# Redesigning a nanobody against a SnoaL-like protein

The target is a SnoaL-like domain-containing protein from Gammaproteobacteria.

Target sequence: MHQLEPAIAQFIQAHNRHDTATLVSFFDPEAVVLAQGQIWVGHAAIWCWQQQQPVNHRLEITAVRRHFGEFYLQTRWHSAANDADDCQYVFALQDGKISRLIVQTKSQTR

Starting nanobody, numbered sequentially along the chain: QVQLVESGGGLVQAGGSLRLSCAASGRTDSISQMGWFRQAPGKERDIVAAISGSTGVTYYADSVKGRFTISRDNAKNTVYLQMNSLKPEDTAVYYCNAVYYDDDLGYYQQSWGQGTQVTVSS

Predicted structure:
């Protein structure tokens, strides 16, 4: 359904299988992740960021938009506990690798 | 679903080498990643090295790059950690970890081994 740049599609797949070694390889060595009010810079920090994500969650893409060369993904988390949390992932790519990822969590109501 | 047994730990002098082994059993065809973590007294369990079951891509903590090598023997469902140029700060309990898909739950899960002690004396 959604047409994604290869690095973004591969990131989602690696994230969902909790394959952190492969996930980190899709980022530039100096890439940054901004999430949860924190900044993770470089592969070591991004490894730690991914390791904090629960293995029992699966990320689903619900919408994709492009704006000023960046990719805006609306996502939904699925878990065994049936928690639902909508989140926006904003990717910037450089030479086919992720140079910056912003994760913005939206408020949820049960 | 997946059981892990580590071996190869022991006491070694600084500058020496050890090879750790982790044999996986059970539903090993569902393993997405295997890795080695270590925990020194009073510290948290930290990543040492990992290898993807899907792509073979490896990852190393900065403190072990150039000294440690992770490898996988798919035929034996075993991962190895070759540790060279060992230092006293490498002293820790080393744990094998596997991330695998649990068909019954429909989600990924982790398994940990019991740990193997590595002690590097100066």

Nothing here is measured: all structures and effects on binding are computed predictions.

1. When Q110→W is introduced into the binder's CDR3, the predicted complex is about as tight as before. Glutamine rests against target V55, and the larger tryptophan keeps that contact while reaching target Q51. The added surface apparently brings little, and Q110 stays.

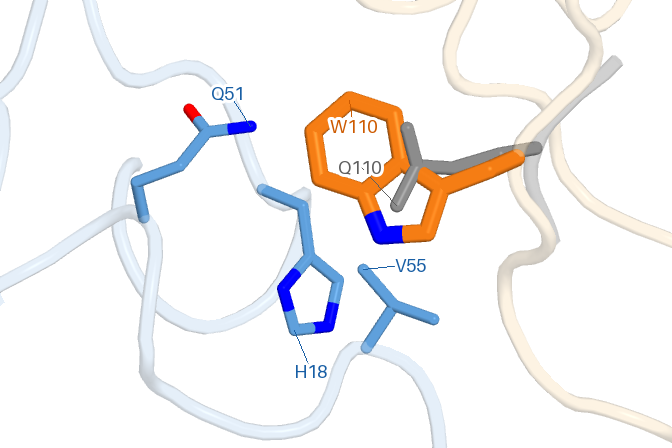
Q110→W beside target H18, Q51 and V55, with the old side chain gray, the new one orange and target residues blue. In every panel, a dashed line is a polar contact in that particular model; the text goes by what most predictions agree on, which may be fewer bonds.

2. Calculations indicate that S32→R, in CDR1, strongly disfavors complex formation. Serine hydrogen-bonds to the backbone of target R17, whereas the mutant cannot be placed reliably on the target. A long, positive side chain plausibly fits poorly where a small hydroxyl approaches the backbone. S32 is retained.

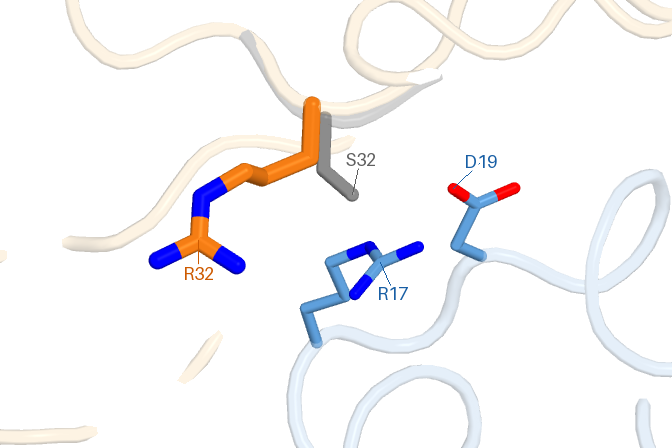
S32→R overlaid on the earlier design's pose, near target R17 and D19.

3. With the starting design still the baseline, Y107→R in CDR3 lowers predicted affinity. Tyrosine lies against target N56, S79 and A80 and hydrogen-bonds to the S79 backbone, while arginine keeps only the N56 contact. Its positive charge may also be unwelcome near target R58. The replacement is dropped.

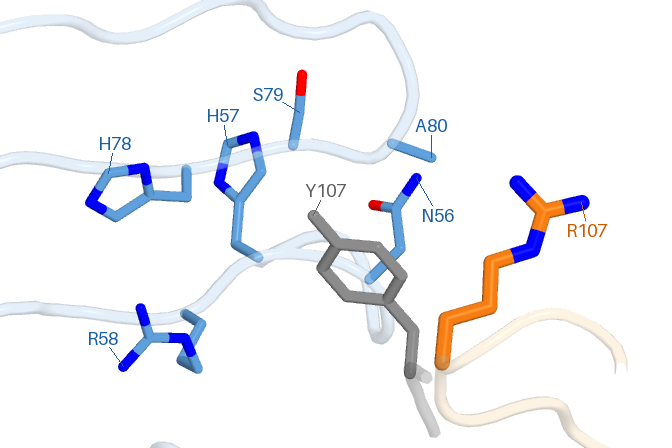
Y107→R with target N56, R58, S79 and A80.

4. The CDR2 mutant Y59→F is predicted to bind more tightly than the starting design. Tyrosine touches target A21 and W47; phenylalanine keeps both and adds H43 and A44, in a target helix. Removing the hydroxyl probably lets the ring settle against this largely nonpolar patch without burying a polar group. This mutant becomes the best design so far.

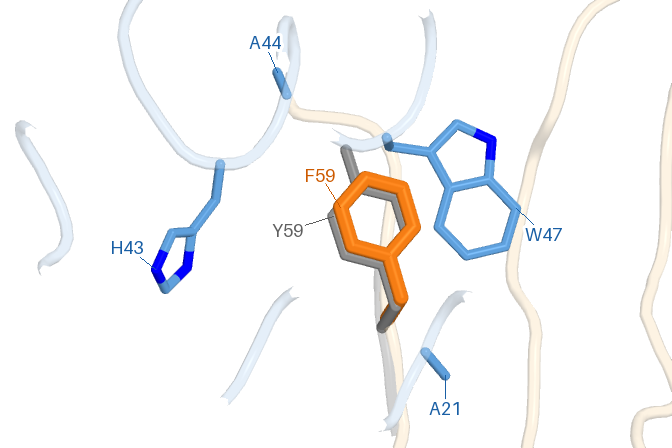
Y59→F with target A21, H43, A44 and W47.

5. When Y107→E is introduced into that design, predicted binding is essentially unchanged. Like arginine, glutamate touches only target N56, giving up S79 and A80, so contacts alone do not explain the result. A negative charge near target R58 might offset the loss, although no salt bridge appears. Y107 remains.

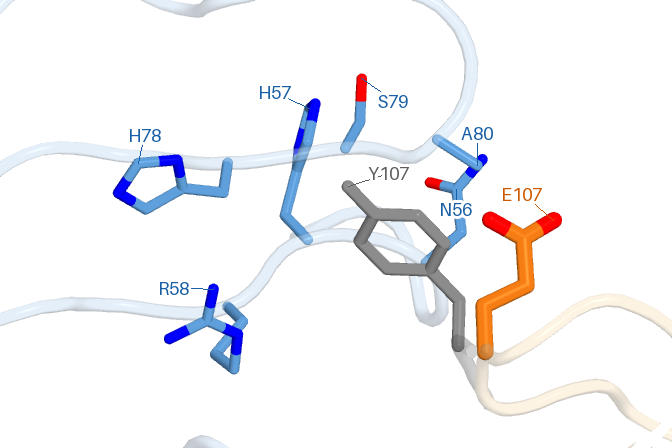
Y107→E with target N56, R58, S79 and A80.

6. The replacement V99→N, in CDR3, is calculated to favor complex formation. Valine only grazes target R17, H18 and V55. Asparagine sits against H18 and hydrogen-bonds to its backbone, suggesting that this target loop offers a polar partner that valine cannot use. N99 is carried forward alongside F59.

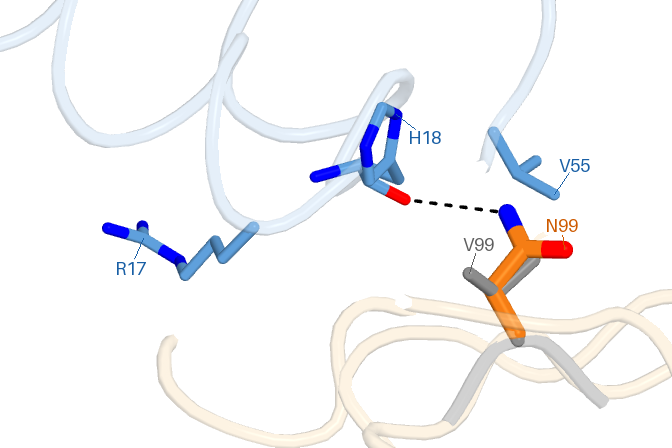
V99→N with target R17, H18 and V55.

7. Relative to the best design so far, A50→V in CDR2 together with Y107→F sharply lowers predicted affinity. Alanine only brushes target A21 in this design, while valine presses on target W47. Phenylalanine loses the hydrogen bond to target S79 but adds target H57, R58 and H78 to the ring's contacts. Elsewhere, binder V57 gains target A21, and binder Q33 stops packing against target T20. Crowding at position 50 or the missing bond could be responsible, but the pair cannot separate these causes. Neither replacement is kept.

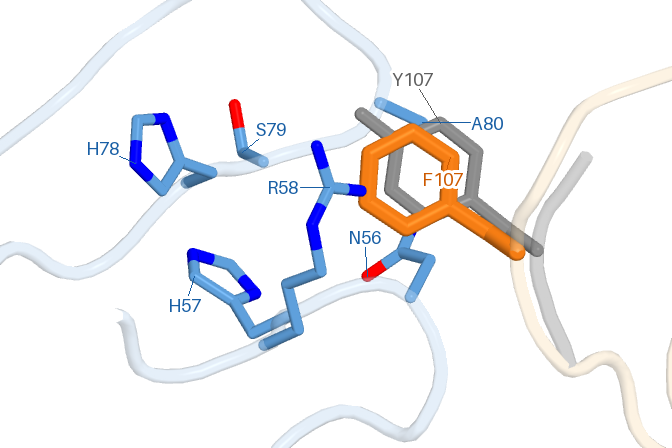
Y107→F with target N56 to R58 and H78 to A80.

8. The double mutant carrying G53→S in CDR2 and Y107→W is predicted to bind more tightly than the best design so far. Position 53 makes no persistent target contact before or after. Tryptophan gives up the hydrogen bond to target S79 but spans target N56, H57, R58, H78, S79 and A80. Its broad ring may suit this surface, yet phenylalanine reaches the same residues, and serine could act by restricting the binder's loop. The credit belongs to the pair, and both are carried forward.

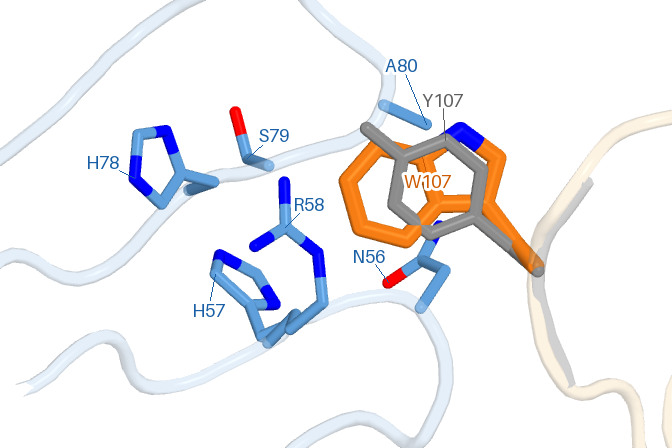
Y107→W with target N56 to R58 and H78 to A80.

9. When S52→D is introduced into CDR2, the modelled complex is far weaker. Serine hydrogen-bonds to target D19 and T22; the mutant has no dependable binding geometry. Aspartate cannot donate a hydrogen bond as the hydroxyl does, and it would probably repel D19. S52 stays.

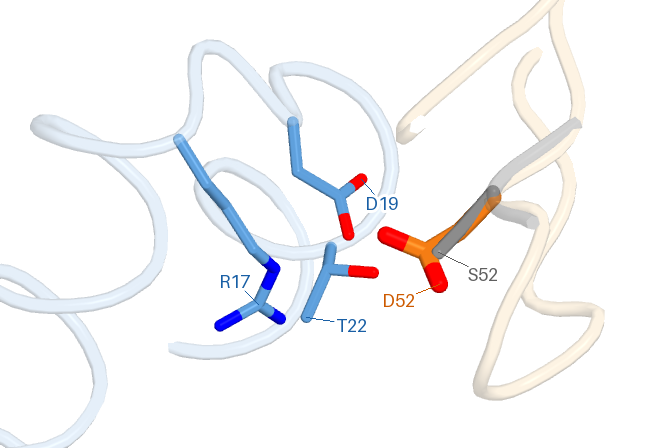
S52→D overlaid on the earlier design's pose, near target R17, D19 and T22.

10. Calculations indicate that combining T55→D in CDR2 with Y108→K in CDR3 strongly disfavors binding. Aspartate preserves threonine's hydrogen bond to target T22 but loses its packing there and brings a like charge close to target D19. Tyrosine contacts target R17, H18 and V55, whereas lysine contacts target H15, H18 and H57 and forms a backbone-to-backbone hydrogen bond with target N56. Binder Q109 also bonds to N56, while binder F37 loses target Q51. Repulsion and lost packing may outweigh the new bonds, though neither replacement can be blamed alone. Both are discarded.

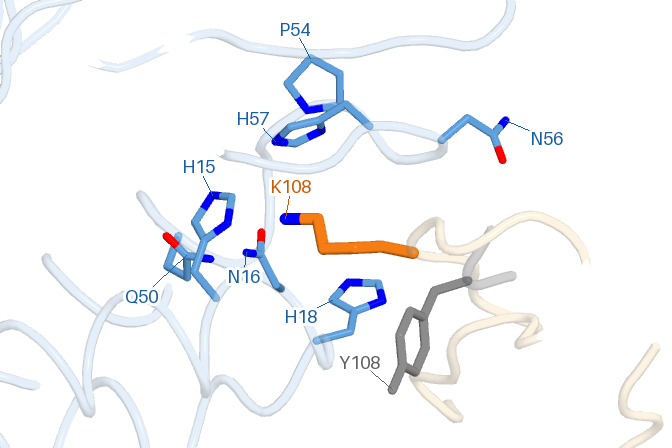
Y108→K with target H15, H18, N56 and H57.

11. Against the best design so far, V57→S in CDR2 greatly reduces predicted affinity. Valine leans on target T22, while serine touches target A21 instead, and binder S54 gains a hydrogen bond to target R17. Valine's branched, nonpolar side chain seems to give T22 a cover that these new contacts cannot replace. V57 is retained.

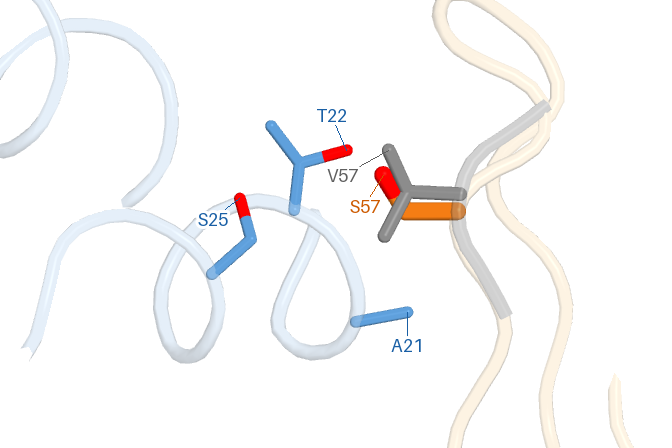
V57→S with target A21, T22 and S25.

12. The W107→I mutant is expected to bind much less tightly than the best design so far. Of the broad target surface under tryptophan, isoleucine reaches only N56. Binder Q33 and F37 also lose their packing against target T20 and Q51, respectively. Hydrophobicity without the reach of a ring appears insufficient, and W107 stays.

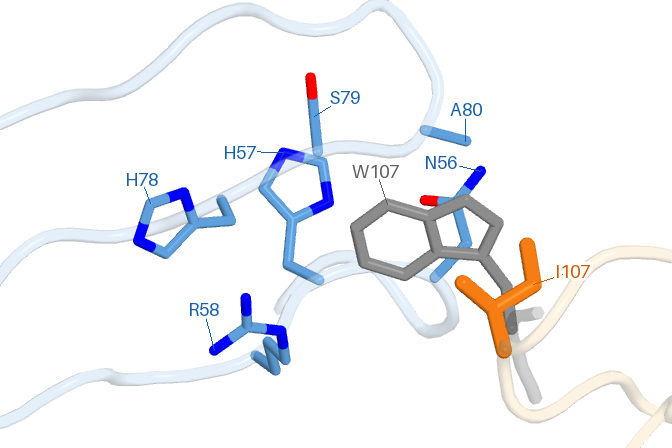
W107→I with target N56 to R58 and H78 to A80.

13. When A50→G is introduced, the predicted complex is much weaker. In the best design so far, alanine's methyl group meets target W47. Glycine scarcely reaches target A21 or W47, although binder Q33 gains a contact with target D19. Removing the methyl probably leaves a gap and may loosen the binder's backbone. A50 is kept.

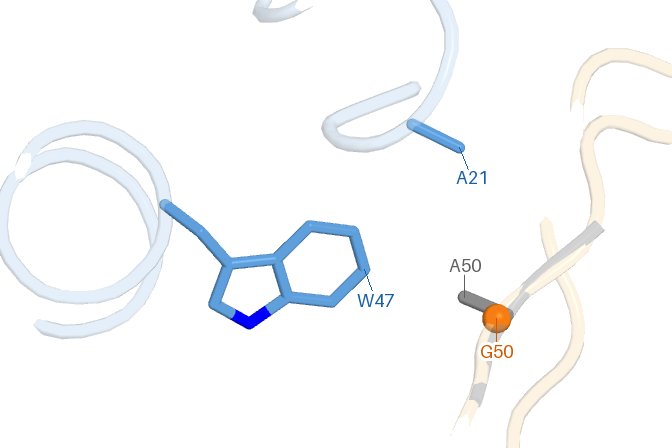
A50→G with target A21 and W47.

14. The replacement S52→N is calculated to disfavor complex formation strongly. Serine's hydrogen bonds to target D19 and T22 give way to an uncertain placement of the binder. Because asparagine is neutral, charge cannot explain both replacements at this position; the site more likely needs serine's small size and hydroxyl geometry. S52 again stays.

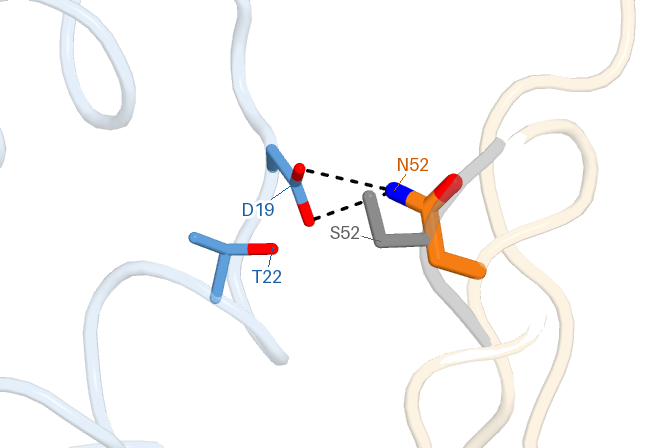
S52→N overlaid on the earlier design's pose, near target D19 and T22.

15. With the best design so far as the baseline, N99→S sharply lowers predicted affinity. Serine loses the hydrogen bond to the backbone of target H18 and makes only glancing contact there, while binder Y108 loses target V55. Though polar, serine is probably too short to bridge the distance. The replacement is dropped.

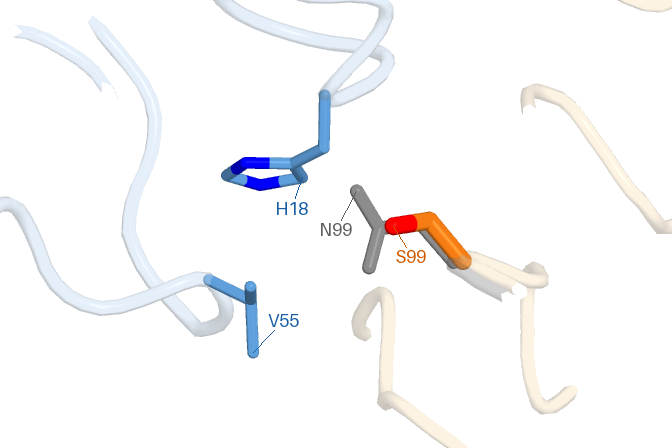
N99→S with target H18 and V55.

16. The N99→H mutant is predicted to bind about as tightly as the best design so far. Histidine preserves both the packing against target H18 and the bond to its backbone, and adds target V55. This supports the inference that position 99 needs a polar group with enough reach. With no clear gain, N99 remains.

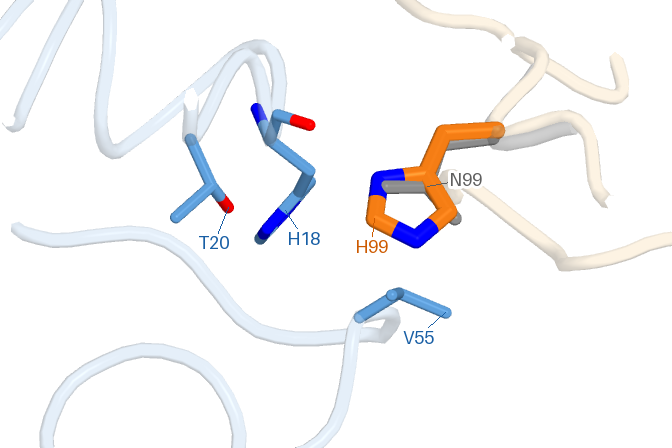
N99→H with target H18, T20 and V55.

17. When W107→V is introduced, the computed complex is far weaker. Like isoleucine, valine retains only target N56, and binder F37 loses target Q51. A new hydrogen bond from binder S32 to the backbone of target H18 does not appear to compensate. A short, branched side chain seems unable to stand in for the ring, so W107 is retained.

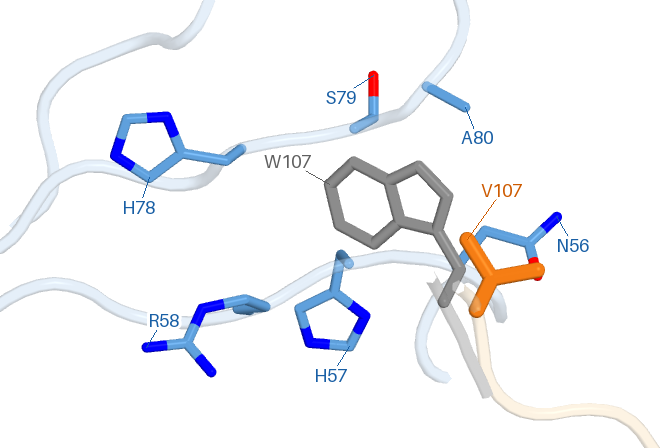
W107→V with target N56 to R58 and H78 to A80.

The best design overall carries G53→S, Y59→F, V99→N and Y107→W. It is predicted to bind far better than the starting nanobody, and its interface is modelled with confidence.

Final sequence: QVQLVESGGGLVQAGGSLRLSCAASGRTDSISQMGWFRQAPGKERDIVAAISSSTGVTFYADSVKGRFTISRDNAKNTVYLQMNSLKPEDTAVYYCNANYYDDDLGWYQQSWGQGTQVTVSS

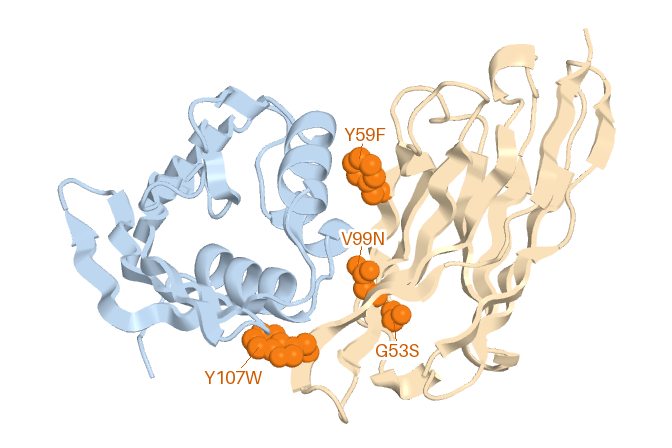
The whole final complex, with the target pale blue, the binder pale orange and side chains that differ from the start as orange spheres.

Along target R17 to T22, the predictions favor polar groups of well-matched length. Binder S32 and Q33 bond to the target backbone, S52 bonds to target D19 and T22, and T55 bonds to T22. Asparagine or histidine at binder position 99 reaches the backbone of target H18.

Around these bonds, the predictions favor close packing: binder F59, A50 and I47 against target W47, and binder V57 against target T22. In CDR3, a broad W107, introduced together with S53, covers target N56 to R58 and H78 to A80, while binder Y108 lies against target R17, H18 and V55.

They disfavor arginine at binder positions 32 and 107, aspartate or asparagine at 52, glycine at 50, serine at 57 or 99, and branched aliphatic side chains at 107. The combinations A50→V with Y107→F and T55→D with Y108→K are also disfavored, although the share of each replacement remains unresolved.